How can a small helical protein grip a surface where greasy side chains sit among charged ones? That is the problem posed by this site on a bacterial protein containing a dual specificity phosphatase catalytic domain. Strands and loops present tryptophan, proline, isoleucine and leucine alongside aspartates and arginines, and any polar group that a binder covers gives up contact with water.

The target's sequence is: MNSIPPPVEVADRIWVGGTPDAFTIETLHTQGITHVLNVSTEPENPAVNLAVRVEWVPTIDDFLPKPISWFRRGVAFAARALNDPSQKIYIHCREGRHRGPLMTYVILRALRGFTPTEARRAISAKRPVADFPDVYLTSAETYLRHITHSSTADRTD

The starting binder, a 66-residue miniprotein, is: METREQQKLRLEIEEKFRSADFFLNARLRLLKKGVDPNSPEFKFISSRMRSYLRMGIEKAEEYSAQ

Here is the predicted structure of the unmutated complex.
């Protein structure tokens, strides 16, 4: 069909998009992206791997609940990246429609204190192609409840 | 930079995720036809989908560790 919409900053130092092509890679460099969180099923472009820190946390776009472990890995990487104010993170799946936006949603909720509405609005205002299936959002909220309860004890899953 | 071993792993990863997608599409077709999600056929398809997804993730971790 058409080209994937270019990367966009949806909140301070948090970028969302699709699989990096040559233009996207140049944009990541010129915008000072230091960290890439790839949630697609494809390995990251080698040029990106050489230039920035990459974490690969793959899933398929199956419209089923995402496991707590998937959210945990993405949020942990984002937390490490964003703790340094000079660092910026690019979160992507293939098209930047579902999986990438979902991870970004939970990062905004967990690390920036956004309400569900604020997180969706922040993403959708800058990236209109982003879409949030209810089942995905519910699984993200399950993760968020889990980390709230885990803050009271070292419970195993 | 990708070694020959990494190239082989990448192809295996792609194969596992492609298989997961195949069973995902089969699962979606069963849902469209109104097949009972608790039926043995639906459970089998779903289990295969999840199994290939898990295998792809494990191989992706192995690939990344190199």
């Amino acid at each position: 069909m058409n080209s994937i919409p270019p990367p966009v900053e949806v909140a301070d130092r948090i970028w969302v998009g699709g699989t990096p092509d040559a233009f996207t890679i140049e944009t990541l460099h010129t915008q000072g992206i230091t960290h890439v969180l790839n949630v697609s099923t494809e390995p990251e472009n080698p040029a990106v791997n050489l230039a920035v820190r990459v974490e690969w946390v793959p899933t398929i776009d199956d419209f089923l609940p995402k496991p707590i472990s998937w959210f945990r890995r993405g949020v942990a990487f984002a937390a490490r990246a964003l703790n340094d104010p000079s660092q910026k993170i690019y979160i992507h799946c293939r098209e930047g429609r579902h999986r990438g936006p979902l991870m970004t949603y939970v990062i905004l909720r967990a690390l920036r204190g956004f309400t569900p509405t604020e997180a969706r609005r922040a993403i959708s205002a800058k990236r209109p192609v982003a879409d949030f299936p209810d089942v995905y959002l519910t699984s993200a909220e399950t993760y968020l409840r889990h980390i709230t309860h885990s803050s009271t004890a070292d419970r195993t899953d | 930079m990708e070694t020959r071993e990494q190239q082989k792993l990448r192809l295996e990863i792609e194969e596992k995720f492609r298989s997961a997608d195949f069973f995902l599409n089969a699962r979606l077709r069963l849902l469209k036809k109104g097949v009972d999600p608790n039926s043995p056929e639906f459970k089998f398809i779903s289990s295969r989908m999840r199994s290939y997804l898990r295998m792809g993730i494990e191989k992706a971790e192995e690939y990344s560790a190199q």

Every structure and every outcome described here is computed, and none is measured.

In the starting model, the binder's first helix lays Arg10 against target Pro43, Ile13 against Trp56, Phe17 against Thr41 and Pro58, Leu24 against Asp62, and Arg27 against Leu64. On its second helix, Met49 and Leu53 meet target Ile60, Ala60 touches Trp56 and Pro58, Tyr63 touches Trp56, and Glu61 forms a salt bridge with Arg73. Each step makes replacements in the binder and is compared with the reference, the best design up to that point.

Does L53W strengthen or weaken the predicted complex with the target?

It weakens it. Leu53, on the binder's second helix, rests against target Ile60, whereas the tryptophan variant has no reliably modelled position on the target. Both side chains are hydrophobic, so the trouble may be shape: a broad, rigid indole needs more room than leucine. The starting design remains the reference.

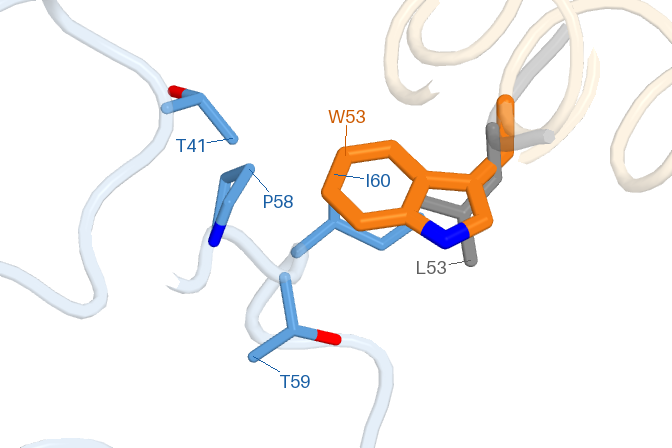
L53W overlaid on the earlier pose near target Pro58 and Ile60, with the old side chain gray, the new one orange and target residues blue. Here and below, any dashes link polar atoms that lie close in one sampled model; a bond that most other predictions lack is treated as absent in the text.

Suppose I13T is said to impair predicted recognition of the target. Is that true?

No, predicted recognition improves greatly. Ile13 on the first helix lies against target Trp56, and threonine does the same, so the contacts alone do not explain the gain. Threonine keeps the branched shape but is smaller and more polar, which may let the helix settle more comfortably beside the ring. I13T is carried forward into the new reference.

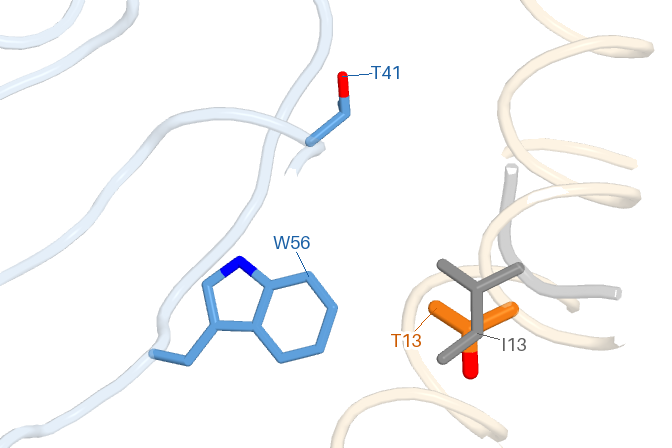
I13T beside target Thr41 and Trp56.

What effect does R27Q have on the binder's computed affinity?

Computed affinity falls sharply. Arg27 on the first helix leans on target Leu64, and with glutamine there the binder cannot be placed with confidence. Arginine offers a long hydrocarbon stem and a positive tip near the target's acidic loop, so the loss of reach, charge or both could be responsible. Arg27 stays.

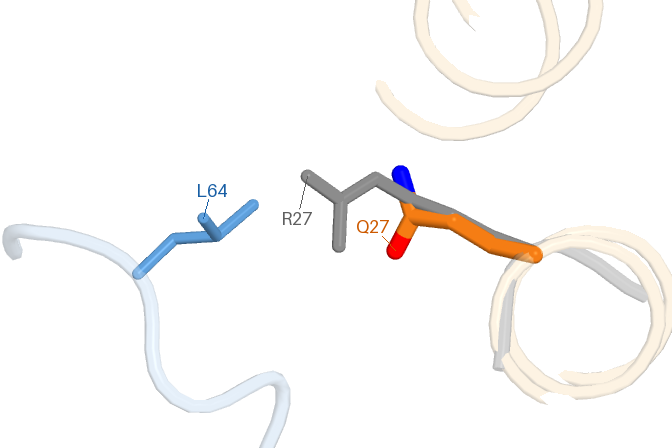
R27Q overlaid on the earlier pose next to target Leu64.

True or false: with T13R and L24S, the binder is predicted to bind less well than the reference?

True, and by a wide margin. These first-helix residues touch separate parts of the target, Thr13 at Trp56 and Leu24 at Asp62, and the variant has no dependable binding mode. Arginine may crowd the tryptophan, or serine may be too short to meet the loop. Since they arrive together, neither can be singled out, and both are dropped.

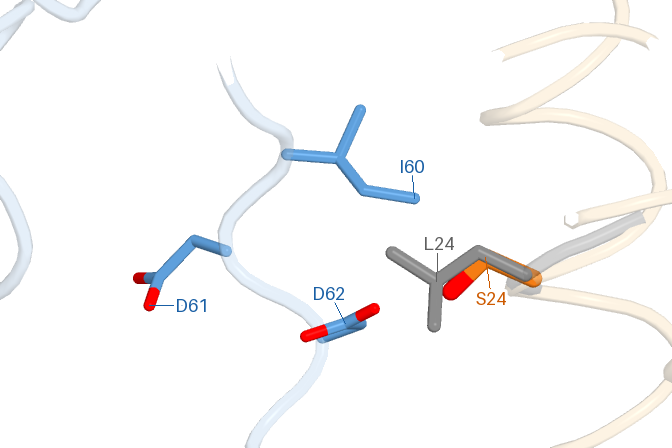
L24S overlaid on the earlier pose beside target Ile60, Asp61 and Asp62.

Is the modelled complex made stronger or weaker by R10W?

It is made much weaker. Arg10, early in the first helix, lies against target Pro43, and after the replacement the docking becomes uncertain. Aromatic rings often stack well on proline, but this spot may need a flexible chain that can touch the ring while keeping its tip in water. The reference keeps Arg10.

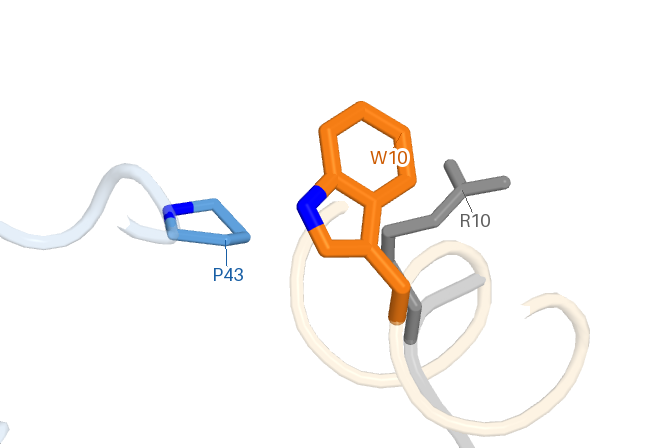
R10W next to target Pro43.

Would it be true to say that D21E impairs recognition in the model?

It would not; modelled recognition improves. Asp21 on the first helix has no lasting contact with the target, while Glu21 forms a hydrogen bond to target Thr41. The charge is unchanged, so the likely benefit is reach, with the extra methylene bringing the carboxylate to its partner. D21E joins I13T in the reference.

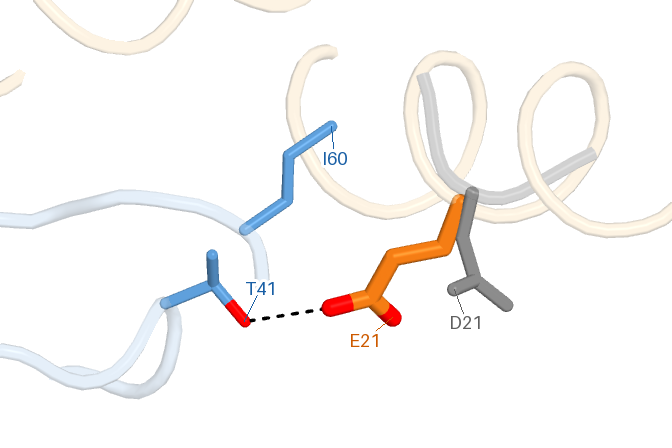
D21E with target Thr41 and Ile60.

How does predicted affinity respond to E14R together with F17H?

Predicted affinity drops steeply. In the reference, the first helix sets Glu14 against target Pro43 and Phe17 against Thr41, Trp56 and Pro58. The variant yields no trustworthy arrangement of the two proteins. One replacement reverses a charge and the other makes a hydrophobic ring smaller and more polar, and this step alone cannot separate their effects. Neither is kept.

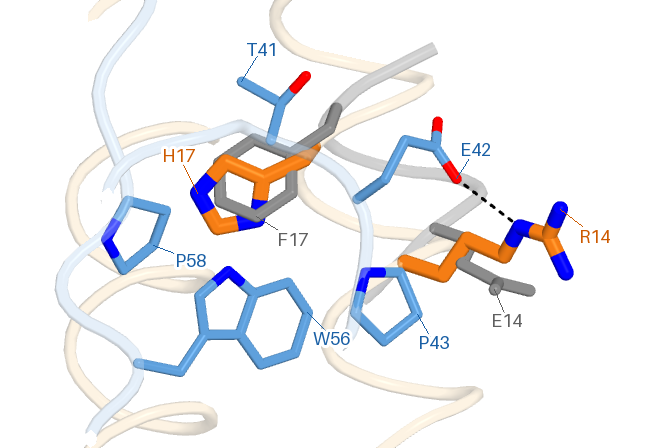
E14R and F17H near target Thr41, Pro43, Trp56 and Pro58.

With S46A, the binder is no longer expected to bind as well as the reference: true or false?

True, it is expected to bind less well. Position 46 is on the second helix, and neither serine nor alanine there stays in touch with the target. Alanine usually favors a helix, and the contacts offer no explanation for the decline. Ser46 is retained.

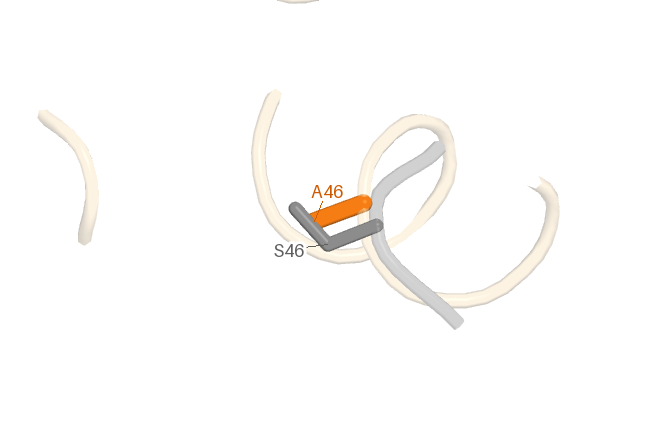
S46A, with no target residue close enough to be drawn.

Do F17S and L53Y together strengthen or weaken the computed complex?

They weaken it greatly. Phe17 on the first helix covers target Thr41, Trp56 and Pro58, and Leu53 on the second meets Ile60; the variant finds no convincing placement. Serine removes the ring at position 17, while tyrosine adds bulk where tryptophan has already fared poorly. Either could be at fault, and the reference is unchanged.

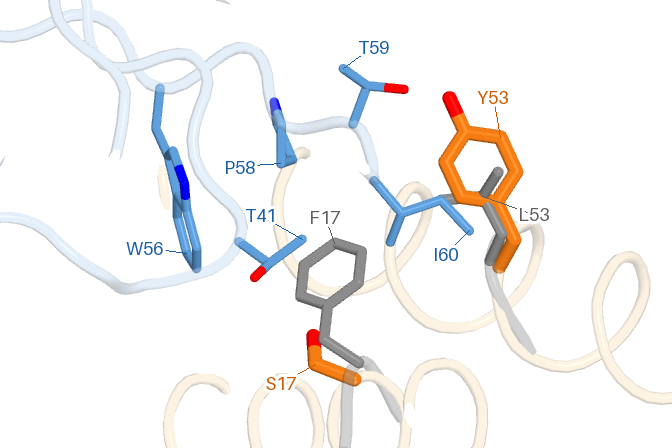
F17S and L53Y overlaid on the earlier pose near target Thr41, Trp56, Pro58 and Ile60.

Consider the claim that F17H alone impairs predicted recognition. Does it hold?

It does, and the predicted loss is large. The binder's contact with target Thr41, Trp56 and Pro58 through Phe17 gives way to an uncertain pose. This replacement is therefore damaging without E14R, whose own effect remains unknown. Histidine is aromatic but polar, suggesting that this patch needs a truly hydrophobic ring, which also fits the serine variant. Phe17 stays.

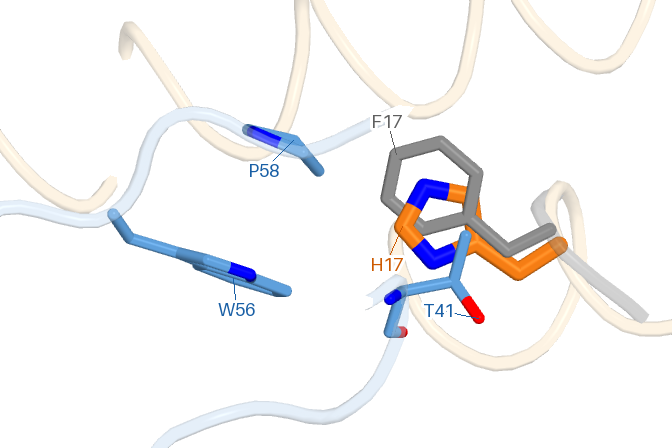
F17H overlaid on the earlier pose beside target Thr41, Trp56 and Pro58.

What do L53N and A60W together do to modelled affinity?

Modelled affinity increases. Both lie on the second helix. Asn53 touches target Ile60, as leucine did. Where Ala60 reached only Trp56, the binder's Trp60 spreads over target Trp56, Val57, Pro58 and Arg73 and forms a hydrogen bond to the backbone of Trp56.

Other contacts shift too. Binder Phe17 trades target Trp56 for Ile60, Glu21 settles against Thr41, Arg27 leaves Leu64, and Met49 leaves Ile60. The broad indole contact is a plausible source of the gain, but this step cannot divide the credit. Both replacements enter the reference.

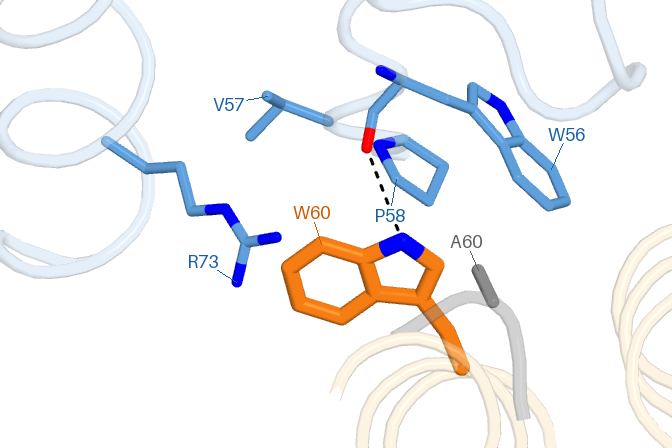
A60W among target Trp56, Val57, Pro58 and Arg73.

True or false: E21L leaves the binder with poorer predicted binding than the reference?

True, predicted binding is poorer. Glu21 on the first helix both touches target Thr41 and hydrogen bonds to it. Leu21 instead lies against target Ile60, which binder Leu24 also picks up and Phe17 lets go. The new hydrophobic contacts apparently do not repay the lost polar one. Taken with the aspartate result, this suggests a need for both length and a hydrogen-bonding tip, and Glu21 is kept.

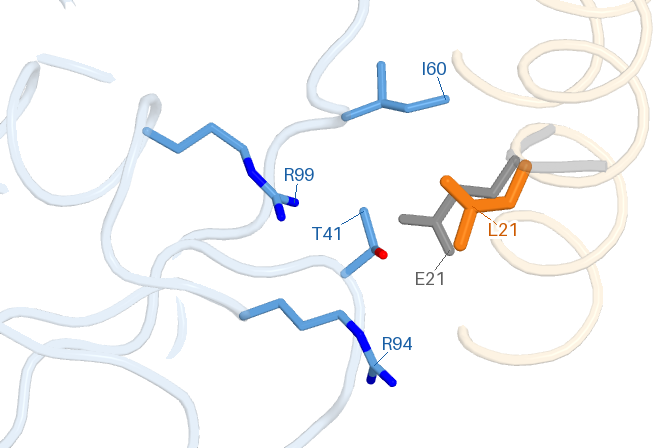
E21L with target Thr41, Ile60, Arg94 and Arg99.

Does W60F make the predicted complex stronger or weaker?

It makes it far weaker. Phenylalanine at this second-helix position still touches target Trp56, Pro58 and Arg73, but loses Val57 and the hydrogen bond to the Trp56 backbone. Binder Met49 also loses a contact it has with target Asp62 in the reference. Phenylalanine is smaller and lacks the indole NH, so tryptophan's advantage probably lies in combining surface area with a hydrogen-bond donor. Trp60 remains.

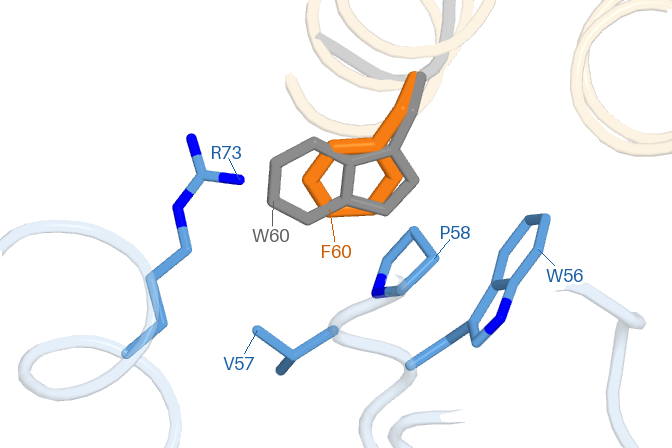
W60F among target Trp56, Val57, Pro58 and Arg73.

Is it true that L24N would impair computed recognition of the target?

No, computed recognition improves. Leu24 on the first helix simply rests against target Asp62. Asparagine keeps that contact and adds a hydrogen bond to the backbone of target Asp61, and an amide plausibly suits this acidic loop better than a hydrocarbon does.

Nearby, binder Glu21 gains a salt bridge with target Arg94, Arg27 hydrogen bonds to the Asp62 backbone, and Leu28 meets Phe63. These gains appear to outweigh the contacts lost between binder Met49 and target Asp62, and between binder Trp60 and target Val57. L24N is carried into the reference.

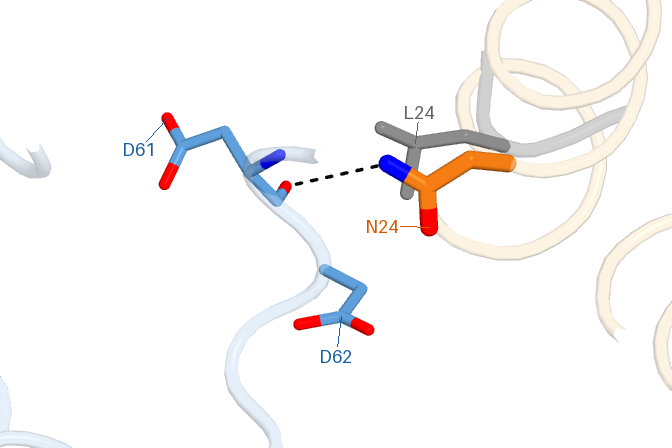
L24N beside target Asp61 and Asp62.

How is the binder's expected affinity affected by E41L?

There is no discernible effect on expected affinity. The binder's Glu41, on its second helix, makes no persistent contact with the target, and neither does leucine. Exchanging charge for hydrocarbon seems to matter little this far from the interface, and the replacement is not adopted.

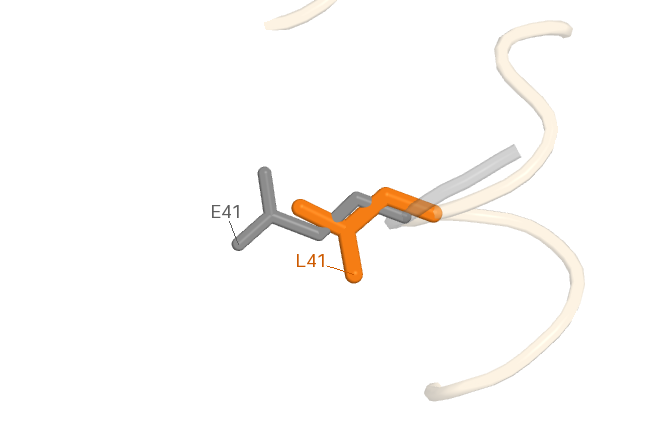
E41L, with no target residue near enough to be shown.

With K16L, the binder no longer binds as well as the reference in the model: true or false?

False; modelled binding is about as good. Neither lysine nor leucine at this first-helix position holds a contact with the target. Binder Asn24 gains a touch on target Ile60, but no clear benefit follows, so Lys16 stays.

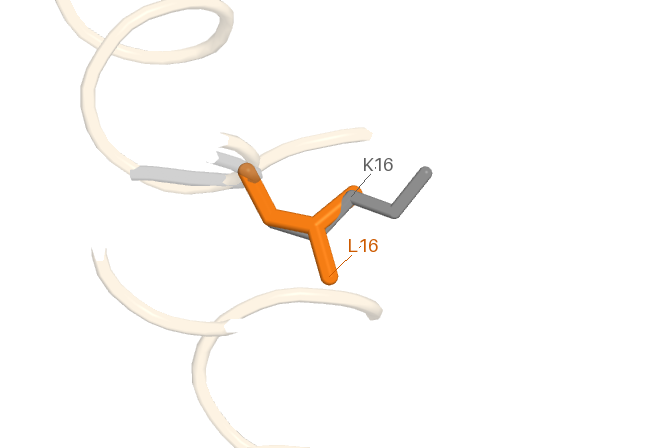
K16L, with no target residue within drawing range.

Does R50F strengthen or weaken the computed complex?

It weakens it severely. Arg50 on the second helix has no consistent target contact, yet the phenylalanine variant cannot be docked reliably. Direct contacts do not account for this. The arginine might support the binder's own fold or supply useful charge near the acidic loop, but both ideas are conjecture. The reference keeps Arg50.

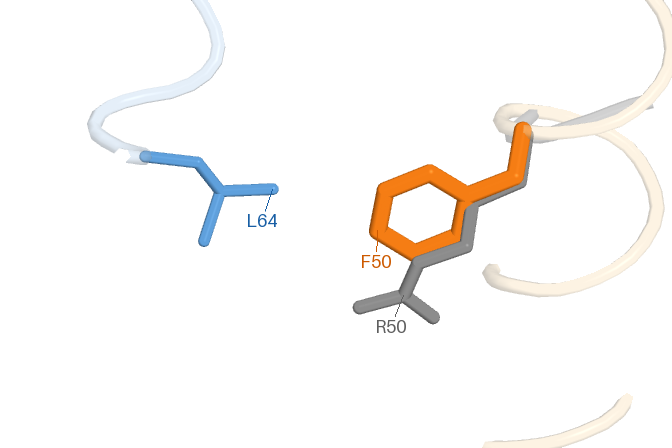
R50F overlaid on the earlier pose near target Leu64.

Suppose M55Q is said to impair predicted recognition. Is that so?

No, predicted recognition stays about level. Met55 on the second helix has no regular partner on the target, and glutamine, similar in length but more polar, finds none either. The replacement is not carried forward.

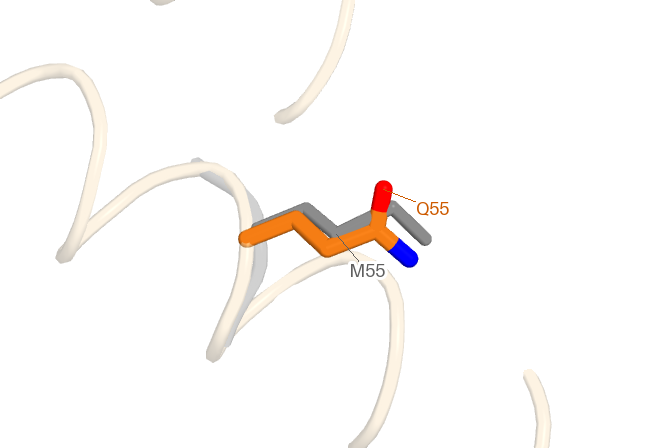
M55Q, with no target residue close enough to appear.

The best design overall is thus the reference reached with L24N, which carries I13T, D21E, L24N, L53N and A60W. It is predicted to bind far better than the starting design, with a confidently modelled interface.

Its sequence is: METREQQKLRLETEEKFRSAEFFNNARLRLLKKGVDPNSPEFKFISSRMRSYNRMGIEKWEEYSAQ

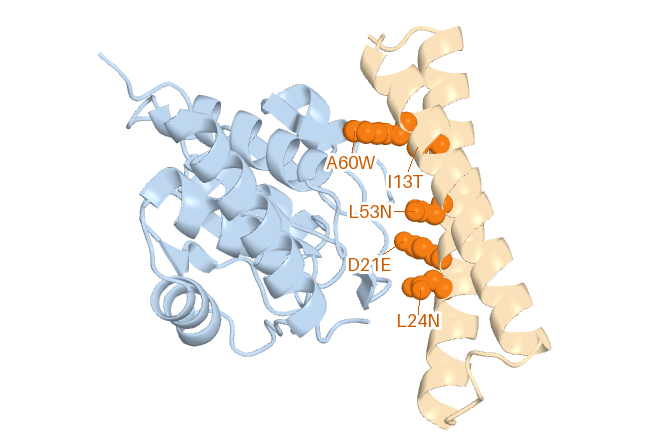
The whole final complex, with the target pale blue, the binder pale orange and the side chains that differ from the start as orange spheres.

What, then, does this target want from a binder?

Around target Trp56 and Pro58, the predictions favor well-placed rings: phenylalanine at binder position 17, and tryptophan at 60, where it also reaches target Arg73 and hydrogen bonds to the strand's backbone. They prefer the smaller threonine to isoleucine at 13. Binder Tyr63 also covers target Trp56, while Met49 and Asn53 flank target Ile60, though the separate value of these residues is untested.

Along the loops, the predictions favor polar side chains with suitable reach. Binder Glu21 engages target Thr41 and Arg94, Asn24 and Arg27 bond to the backbone of Asp61 and Asp62, and Arg10 lies against Pro43.

They disfavor tryptophan at binder positions 10 and 53, histidine at 17, leucine at 21, glutamine at 27 and phenylalanine at 60. They also favor leaving Ser46 and Arg50 alone, although neither has a steady target contact. The replacements tried at 16, 41 and 55 bring no clear predicted gain.